Mutations in a minibinder against Varibaculum phosphoribosylglycinamide formyltransferase

The target is phosphoribosylglycinamide formyltransferase from Varibaculum.

Target sequence: MPAISVFCSGAGTNLQALIDAGCDIRQVICNRECQAVKRAERAGIPTLITSTVCPNDVDPQVELIVLAGYLKILPPQFVATFAGRIINTHPALLPRYGGKGMFGLHVHQAVLDAKEKESGCSVHLVTDQVDGGRVLAQRKVPVLPDDTPKSLQERVISQEHQLLVEIVKNWDKYCPKEKRKY

Starting binder sequence: NKAALEAELRKEFATLAMTFKFFREEQRDAGGQGKPPSDDARDNFEATAEFTLDQIADTIRRIRLVEAGLIN

The predicted pose of the binder on its target:
Amino acid sequence: MPAISVFCSGAGTNLQALIDAGCDIRQVICNRECQAVKRAERAGIPTLITSTVCPNDVDPQVELIVLAGYLKILPPQFVATFAGRIINTHPALLPRYGGKGMFGLHVHQAVLDAKEKESGCSVHLVTDQVDGGRVLAQRKVPVLPDDTPKSLQERVISQEHQLLVEIVKNWDKYCPKEKRKY
Amino acid sequence: NKAALEAELRKEFATLAMTFKFFREEQRDAGGQGKPPSDDARDNFEATAEFTLDQIADTIRRIRLVEAGLIN
Repeated sequence: MPAISVFCSGAGTNLQALIDAGCDIRQVICNRECQAVKRAERAGIPTLITSTVCPNDVDPQVELIVLAGYLKILPPQFVATFAGRIINTHPALLPRYGGKGMFGLHVHQAVLDAKEKESGCSVHLVTDQVDGGRVLAQRKVPVLPDDTPKSLQERVISQEHQLLVEIVKNWDKYCPKEKRKY
Repeated sequence: NKAALEAELRKEFATLAMTFKFFREEQRDAGGQGKPPSDDARDNFEATAEFTLDQIADTIRRIRLVEAGLIN
């Protein structure tokens, strides 16, 4: 199970799921004062609030960076420095319902507007290429006839928490093997 | 080009308006079973609104650069 840094911008419910699962969280980095900071402080986890992250902000012992409700765009130099060691969670079945404007309740509204029969969540690698990160795993949920964006979000976020915990705890099974191309 | 950036800007304003709509709906739920942590809802609203405002500002800056002939 890797030592991780978790990046958040808001409520931090994915962070709380990682805390509750006993993940090795060495630090939490946020771009604003928020409930995720309070969740980290309550758990005794070091926090940093910064509007722009740089590589030196990451604890040298960290093996994996987890973007969990982090809305800032990472600087290209940061992404390059940690290539292959940054993952993001997204509340849709990528590649659909990703990209610009697709965050929070906007994702679920778009799914409902399209009259989809299913939705879900994805965990993917982060790269410096637009739309470039490989999807590592997904979980599906049904869309119900009476769903609102909020009710769909609640169903998706439960699975999102479980999937993120699974990937972090089993990172050796999910990470791209740097030596796998022999 | 400028027309694509202007279309993008219109979408970003629509996103911001919808973000406010979601938050107003959260506030209107007198919500017996409502979400007890209104702090979480407020933080998510603020984070998404700030992100969208940053996108709007960046798109406006890029439009100005196109008008000045500094980018395509």

All structures and binding outcomes described here are computed, not measured.

Design 1 makes three mutations in the binder: Thr19Gln, Phe22Val and Lys35Gln. In the first helix, Thr19 hydrogen-bonds to the target's His106, and Phe22 lies against the target's Leu105, His106, Gln109 and Pro149. Lys35 sits in a loop with no lasting target contact. Predicted affinity is lower than for the starting sequence, which remains the parent. Gln19 loses the hydrogen bond and only grazes the target's Phe103, Val22 reaches just Leu105, and Gln35 stays out of contact. The binder's Thr15 also leaves His106. A weaker hold around this histidine probably outweighs the packing gained by the binder's Met18 and Phe51, though no single mutation can be blamed.

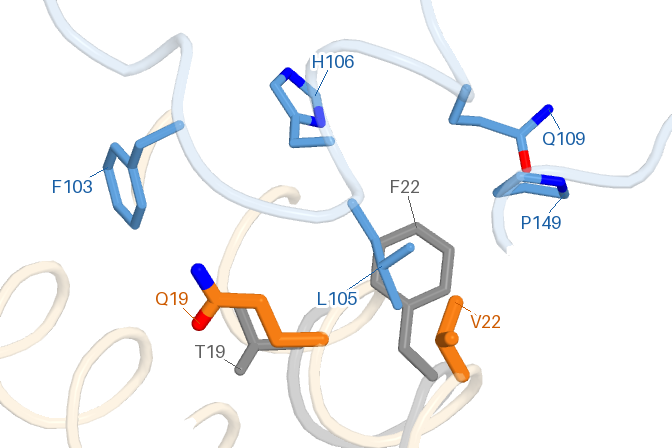
Phe22Val and Thr19Gln near target Phe103, Leu105, His106, Gln109 and Pro149, with old side chains gray, new ones orange and target residues blue. Only one of the repeated predictions is pictured each time, with dashes for its possible hydrogen bonds; only those that persist from model to model count as bonds in the text.

Design 2 combines Glu26Val, Asp43Ile and Ala47Tyr. Glu26 forms a salt bridge with the target's Lys150. In the second helix, Asp43 rests against the target's Gly10, Cys34 and Gln35, pairs with Arg32 and hydrogen-bonds to the Gln35 backbone, while Ala47 touches the target's Ser9 and Arg32. The calculation strongly disfavors the combination, and it is dropped. No reliable bound arrangement emerges, so new contacts cannot be assigned. Removing two paired charges while putting a large ring in place of a methyl group may be more than the interface can accommodate.

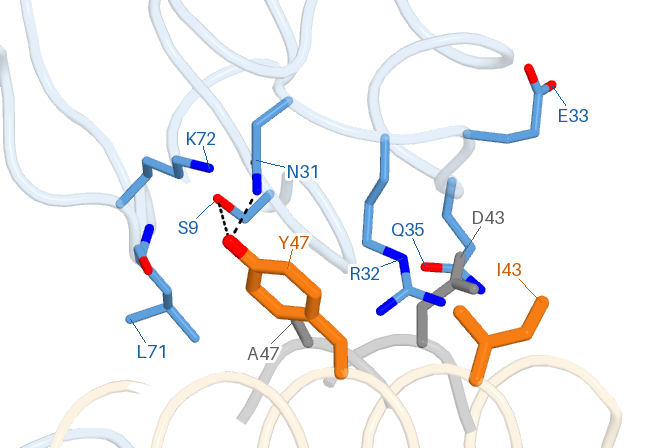
Ala47Tyr and Asp43Ile, with target residues including Ser9, Arg32, Gln35 and Leu71.

Design 3 carries Glu8Asp. Glu8, in the first helix, lies along the target's Lys100 and forms a salt bridge with it. Predicted affinity is essentially unchanged, and the parent sequence stays. The shorter aspartate keeps the salt bridge but loses the packing, which therefore seems to add little.

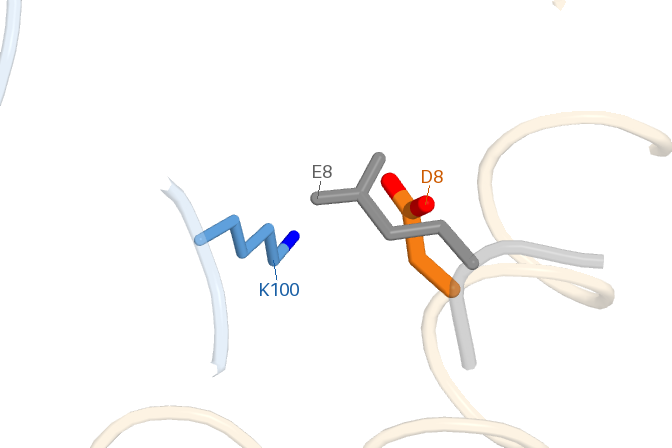
Glu8Asp beside target Lys100.

Design 4 introduces Thr59Trp in the second helix, where the threonine only brushes the target's Lys100. The calculation has no clear preference, so Thr59 is retained. The tryptophan settles against Lys100, while the binder's Glu8 loses both its packing and its salt bridge there. The two effects may cancel, or neither may matter much.

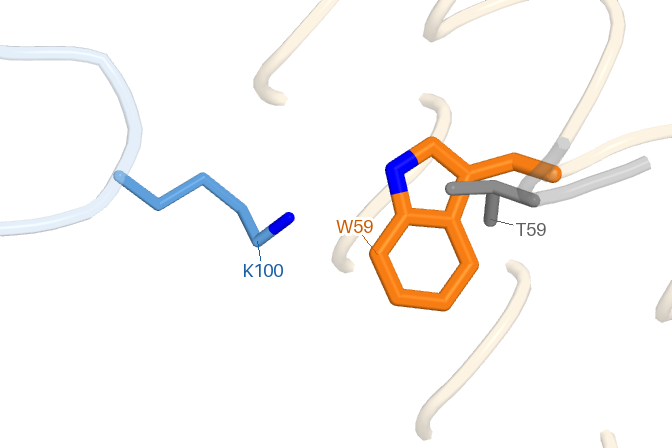
Thr59Trp beside target Lys100.

Design 5 is Phe51Tyr. Phe51, in the second helix, sits against the target's hydrophobic Leu71 and Phe103. Predicted affinity stays about level, and the mutation is not kept. Tyrosine touches the same residues, although the binder's Thr48 slips off Leu71. The ring appears to do the same job as before, with no new partner for the added hydroxyl.

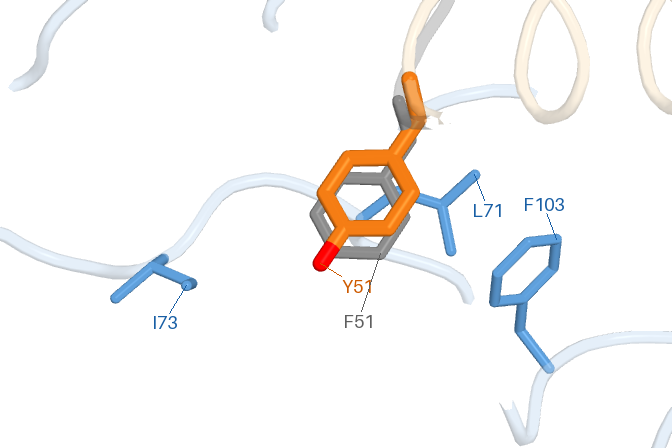
Phe51Tyr with target Leu71, Ile73 and Phe103.

Design 6 places Glu8Pro at the glutamate that packs and pairs with the target's Lys100. It is neither favored nor disfavored by the calculation, and the parent sequence stands. Proline makes no persistent contact with the target. The Glu8 salt bridge thus looks dispensable, perhaps because the binder's Glu12 also pairs with Lys100.

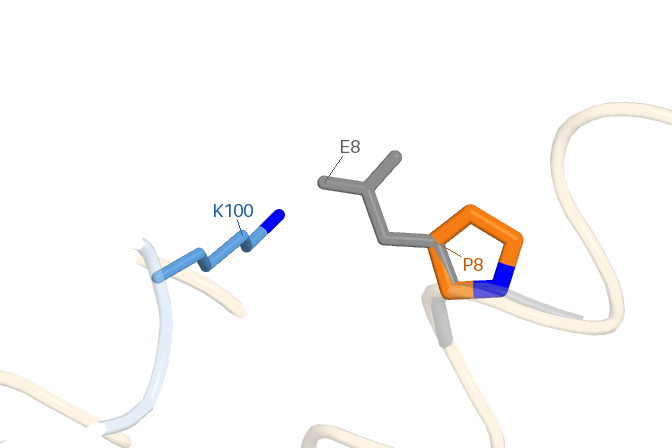
Glu8Pro near target Lys100.

Design 7 makes Met18Leu in the first helix, where methionine leans on the target's His106. There is little change in predicted affinity, and Met18 stays. Leucine keeps the His106 contact and adds one with the target's Gln109. Either medium-sized hydrophobic side chain seems adequate, and the extra contact brings no evident benefit.

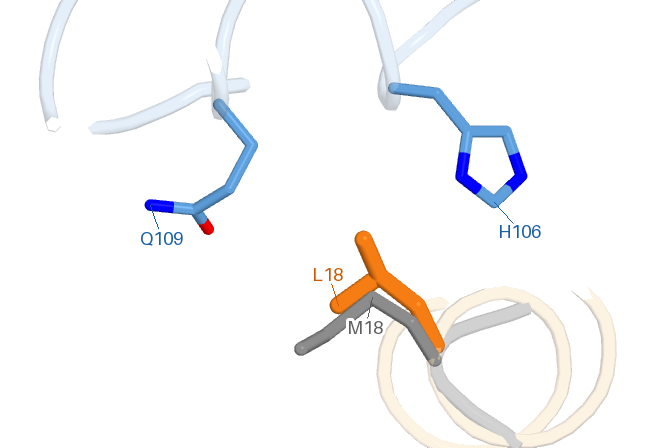
Met18Leu with target His106 and Gln109.

Design 8 joins Glu8Gln, Glu12Leu and Ala47Met. Both glutamates pack and form salt bridges with the target's Lys100, and Ala47 lies against its Ser9 and Arg32. Predicted affinity comes out lower, so the set is discarded. Gln8 scarcely reaches Lys100, and Leu12 has no stable contact. Met47 keeps Ser9 but trades Arg32 for the target's Leu71. Nearby, the binder's Asn44 loses its hydrogen bond to the backbone of target Ala11, and Thr48 loses Leu71. Since position 8 tolerates losing its charge, the likelier causes are leaving Lys100 without either acidic partner, crowding by the methionine, or both.

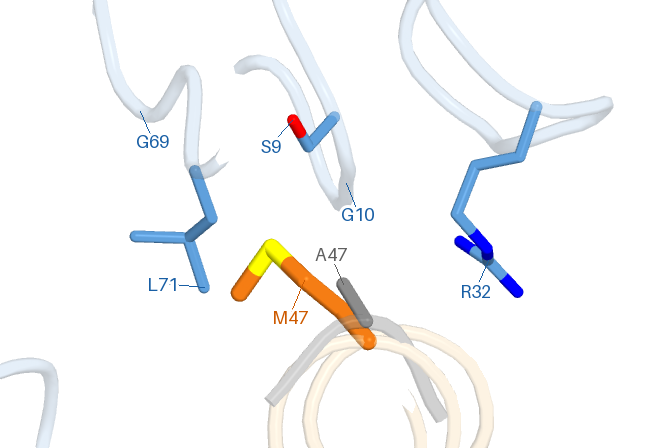
Ala47Met among target Ser9, Gly10, Arg32, Gly69 and Leu71.

Design 9 tests Glu46Asp, at a second-helix residue that forms a salt bridge with the target's Arg32. The calculation rates it about equal to the parent sequence, which is kept. Aspartate preserves the salt bridge, while the binder's Thr48 again loses contact with target Leu71. The long, flexible arginine can probably meet an acid of either length.

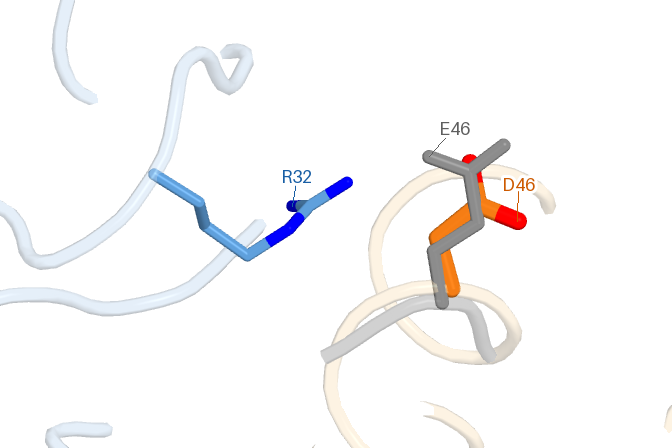
Glu46Asp beside target Arg32.

Design 10 carries Asp43Ser. Asp43 touches the target's Gly10, Cys34 and Gln35, with a salt bridge to Arg32 and a hydrogen bond to the Gln35 backbone. Predicted affinity is higher, and this design becomes the parent sequence. Serine gives up the salt bridge and the Cys34 contact, but hydrogen-bonds to the backbones of both Gly10 and Gln35 while still resting against them. Its own backbone hydrogen-bonds to Arg32, and the binder's Asn44 now packs against target Ala11. A small hydroxyl, able to both donate and accept hydrogen bonds, seems to fit this stretch of target backbone better than a carboxylate. The binder's Glu46 and Glu50 remain available to balance the charge of Arg32.

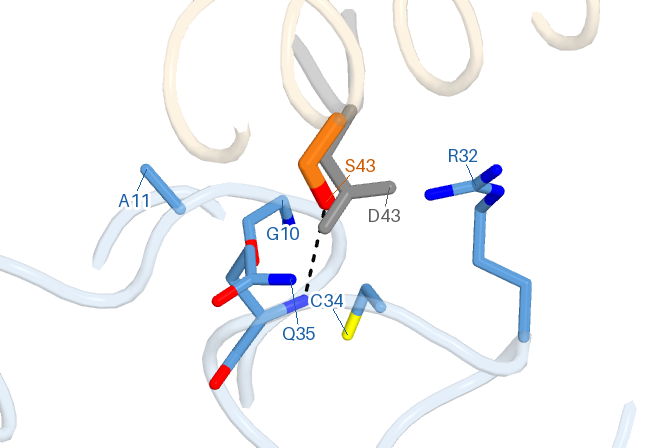
Asp43Ser among target Gly10, Ala11, Arg32, Cys34 and Gln35.

Design 11 adds Glu26Asp, Ser43Glu and Glu50Leu to the new parent sequence. Glu26 packs and pairs with the target's Lys150, Ser43 hydrogen-bonds with its Gly10, Gln35 and Arg32, and Glu50 forms a salt bridge with Arg32. This set is disfavored by the calculation and is not carried forward. Asp26 keeps its salt bridge, but Leu50 hardly meets Arg32. Glu43 pairs with Arg32 and keeps the Gln35 hydrogen bond, yet loses Gly10. The binder's Asn44 also lets go of target Ala11, and Asp39 of target Gln35. The longer side chain at 43 may push this end of the helix away, although the lost charge at 50 could contribute too.

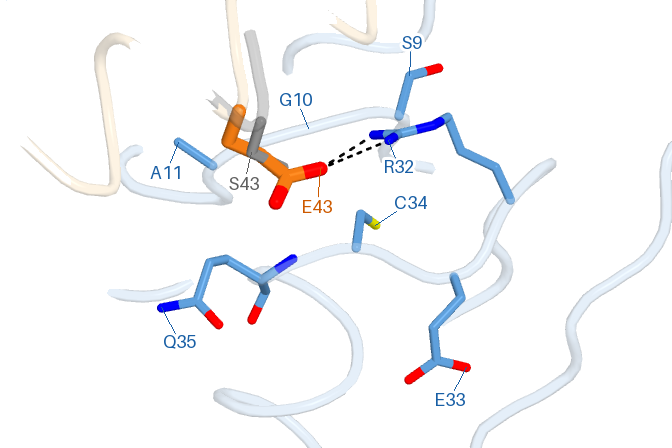
Ser43Glu, with target residues including Gly10, Ala11, Arg32, Cys34 and Gln35.

Design 12 combines Thr15Ile, Ser43His and Ala47Val. Thr15 touches the target's His106, Ser43 nestles against its Gly10 and Gln35, and Ala47 against Ser9 and Arg32. Predicted affinity is much lower, leaving the parent sequence in place. The model finds no dependable way to seat the binder, so the explanation is tentative. As in design 2, positions 43 and 47, a helical turn apart, are enlarged together, which suggests limited room on this face. A role for Ile15 cannot be excluded.

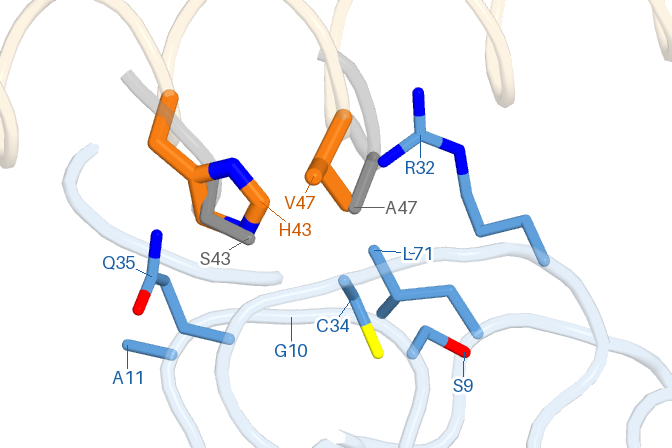
Ser43His and Ala47Val, with target residues including Ser9, Gly10, Arg32, Gln35 and Leu71.

Design 13 makes Asn44Asp, Thr48Glu and Phe51His along the second helix. Asn44 lies against the target's Ala11 and hydrogen-bonds to its backbone, Thr48 touches the target's Phe103, and Phe51 touches both Leu71 and Phe103. The calculation favors this design, and all three mutations pass into the parent sequence. Asp44 keeps the contacts of the asparagine, and the longer Glu48 reaches Leu71 as well as Phe103. His51 preserves the ring packing and adds a hydrogen bond to the Leu71 backbone. In the first helix, Thr15 gains target Phe103 while Phe22 loses target Pro149. The new hydrogen bond, which tyrosine does not make, is a plausible source of the gain, but the three mutations are not tested separately.

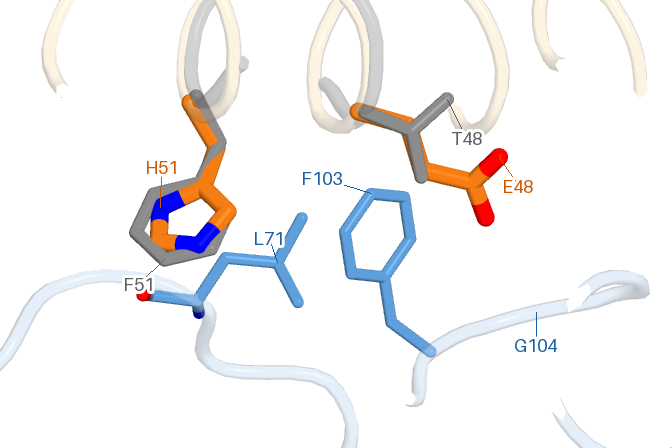
Phe51His and Thr48Glu with target Leu71, Phe103 and Gly104.

Design 14 introduces Lys11Asn, Ala41Thr and Ala49Ile, at binder positions with no sustained target contact. Predicted affinity is much the same, and none is adopted. The new side chains also stay clear of the target, which probably explains the result. Elsewhere, the binder's Glu26 gains packing with target Lys150, and Glu48 loses it with target Leu71.

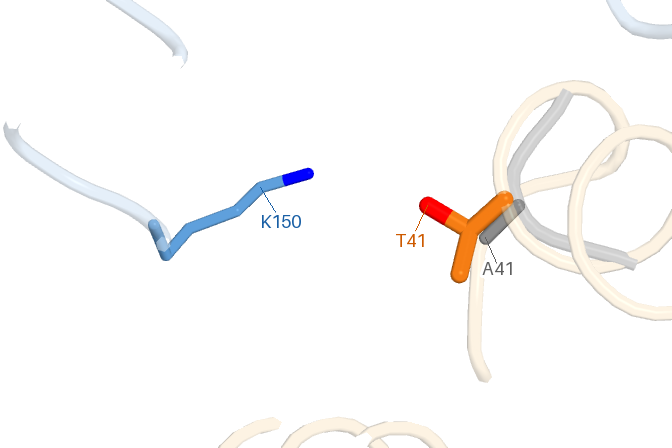
Ala41Thr, with target Lys150.

Design 15 groups Lys11Asn, Asp39Pro and Glu50Asp. The binder's Lys11 is out of contact, its Asp39 rests on the target's Gln35, and Glu50 pairs with the target's Arg32. The calculation finds no real difference, so the parent sequence holds. Asn11 remains out of contact, Pro39 still touches Gln35, and Asp50 keeps the salt bridge. Proline is often tolerated at the start of a helix, where this one sits. The binder's Arg62 comes near the like-charged target Lys100, without an evident net cost.

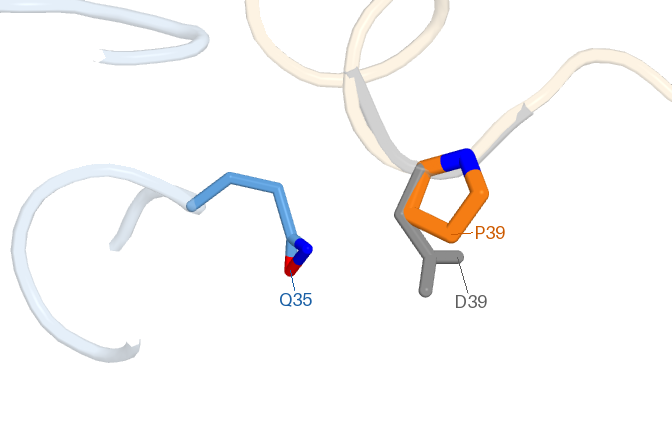
Asp39Pro beside target Gln35.

Design 16 is Asn1Gly, at the binder's N-terminus, which has no regular contact with the target. Predicted affinity is about unchanged, and Asn1 stays. Glycine makes no contact either, as expected for a position away from the interface.

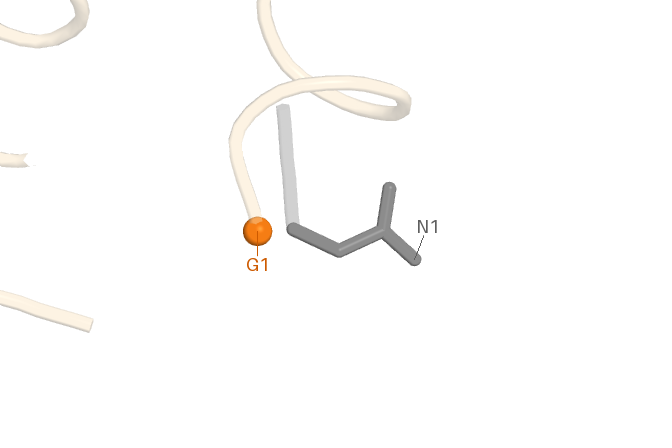
Asn1Gly, with no target residue close enough to be drawn.

The best design overall is design 13, which carries Asp43Ser, Asn44Asp, Thr48Glu and Phe51His. Its predicted affinity is much higher than that of the starting sequence, and its interface is modelled with confidence.

Final binder sequence: NKAALEAELRKEFATLAMTFKFFREEQRDAGGQGKPPSDDARSDFEAEAEHTLDQIADTIRRIRLVEAGLIN

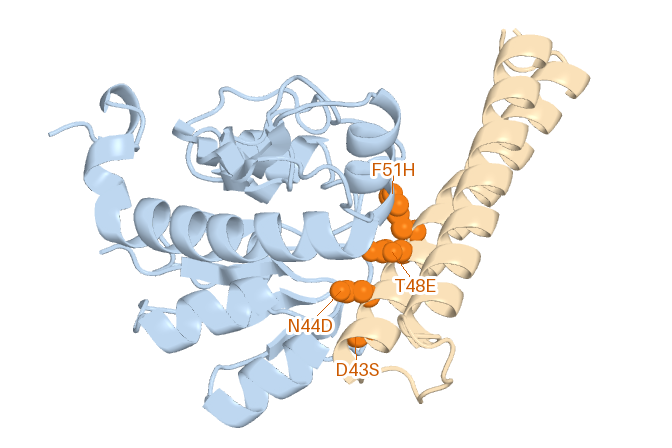
The whole final complex, with the target pale blue, the binder pale orange and side chains that differ from the start as orange spheres.

Against this target, the predictions favor a second helix with small residues facing the target's Ser9, Gly10, Arg32 and Gln35: serine at binder position 43, bonding to target backbone, and alanine at 47. The clearest single lesson is that this serine is preferred to an aspartate that makes a salt bridge. Acids at binder positions 46 and 50 meet Arg32, apparently at either length, and Asp40 pairs with the target's Arg39. Binder position 51 suits a ring against the target's Leu71 and Phe103, with histidine favored in the company of Asp44 and Glu48.

In the first helix, the predictions favor keeping Thr19 as a hydrogen-bond partner for the target's His106 and the broad Phe22 ring over Leu105, His106 and Gln109, with methionine or leucine at 18. The best design also keeps acids facing the target's Lys100 and Lys150, though the one at binder position 8 is expendable, and positions away from the interface appear permissive. The changes to avoid, each seen only in combination with others, are bulkier residues at 43 and 47, disruption of the Thr19 and Phe22 pair, and hydrophobic replacements for the acids at 12, 26 and 50.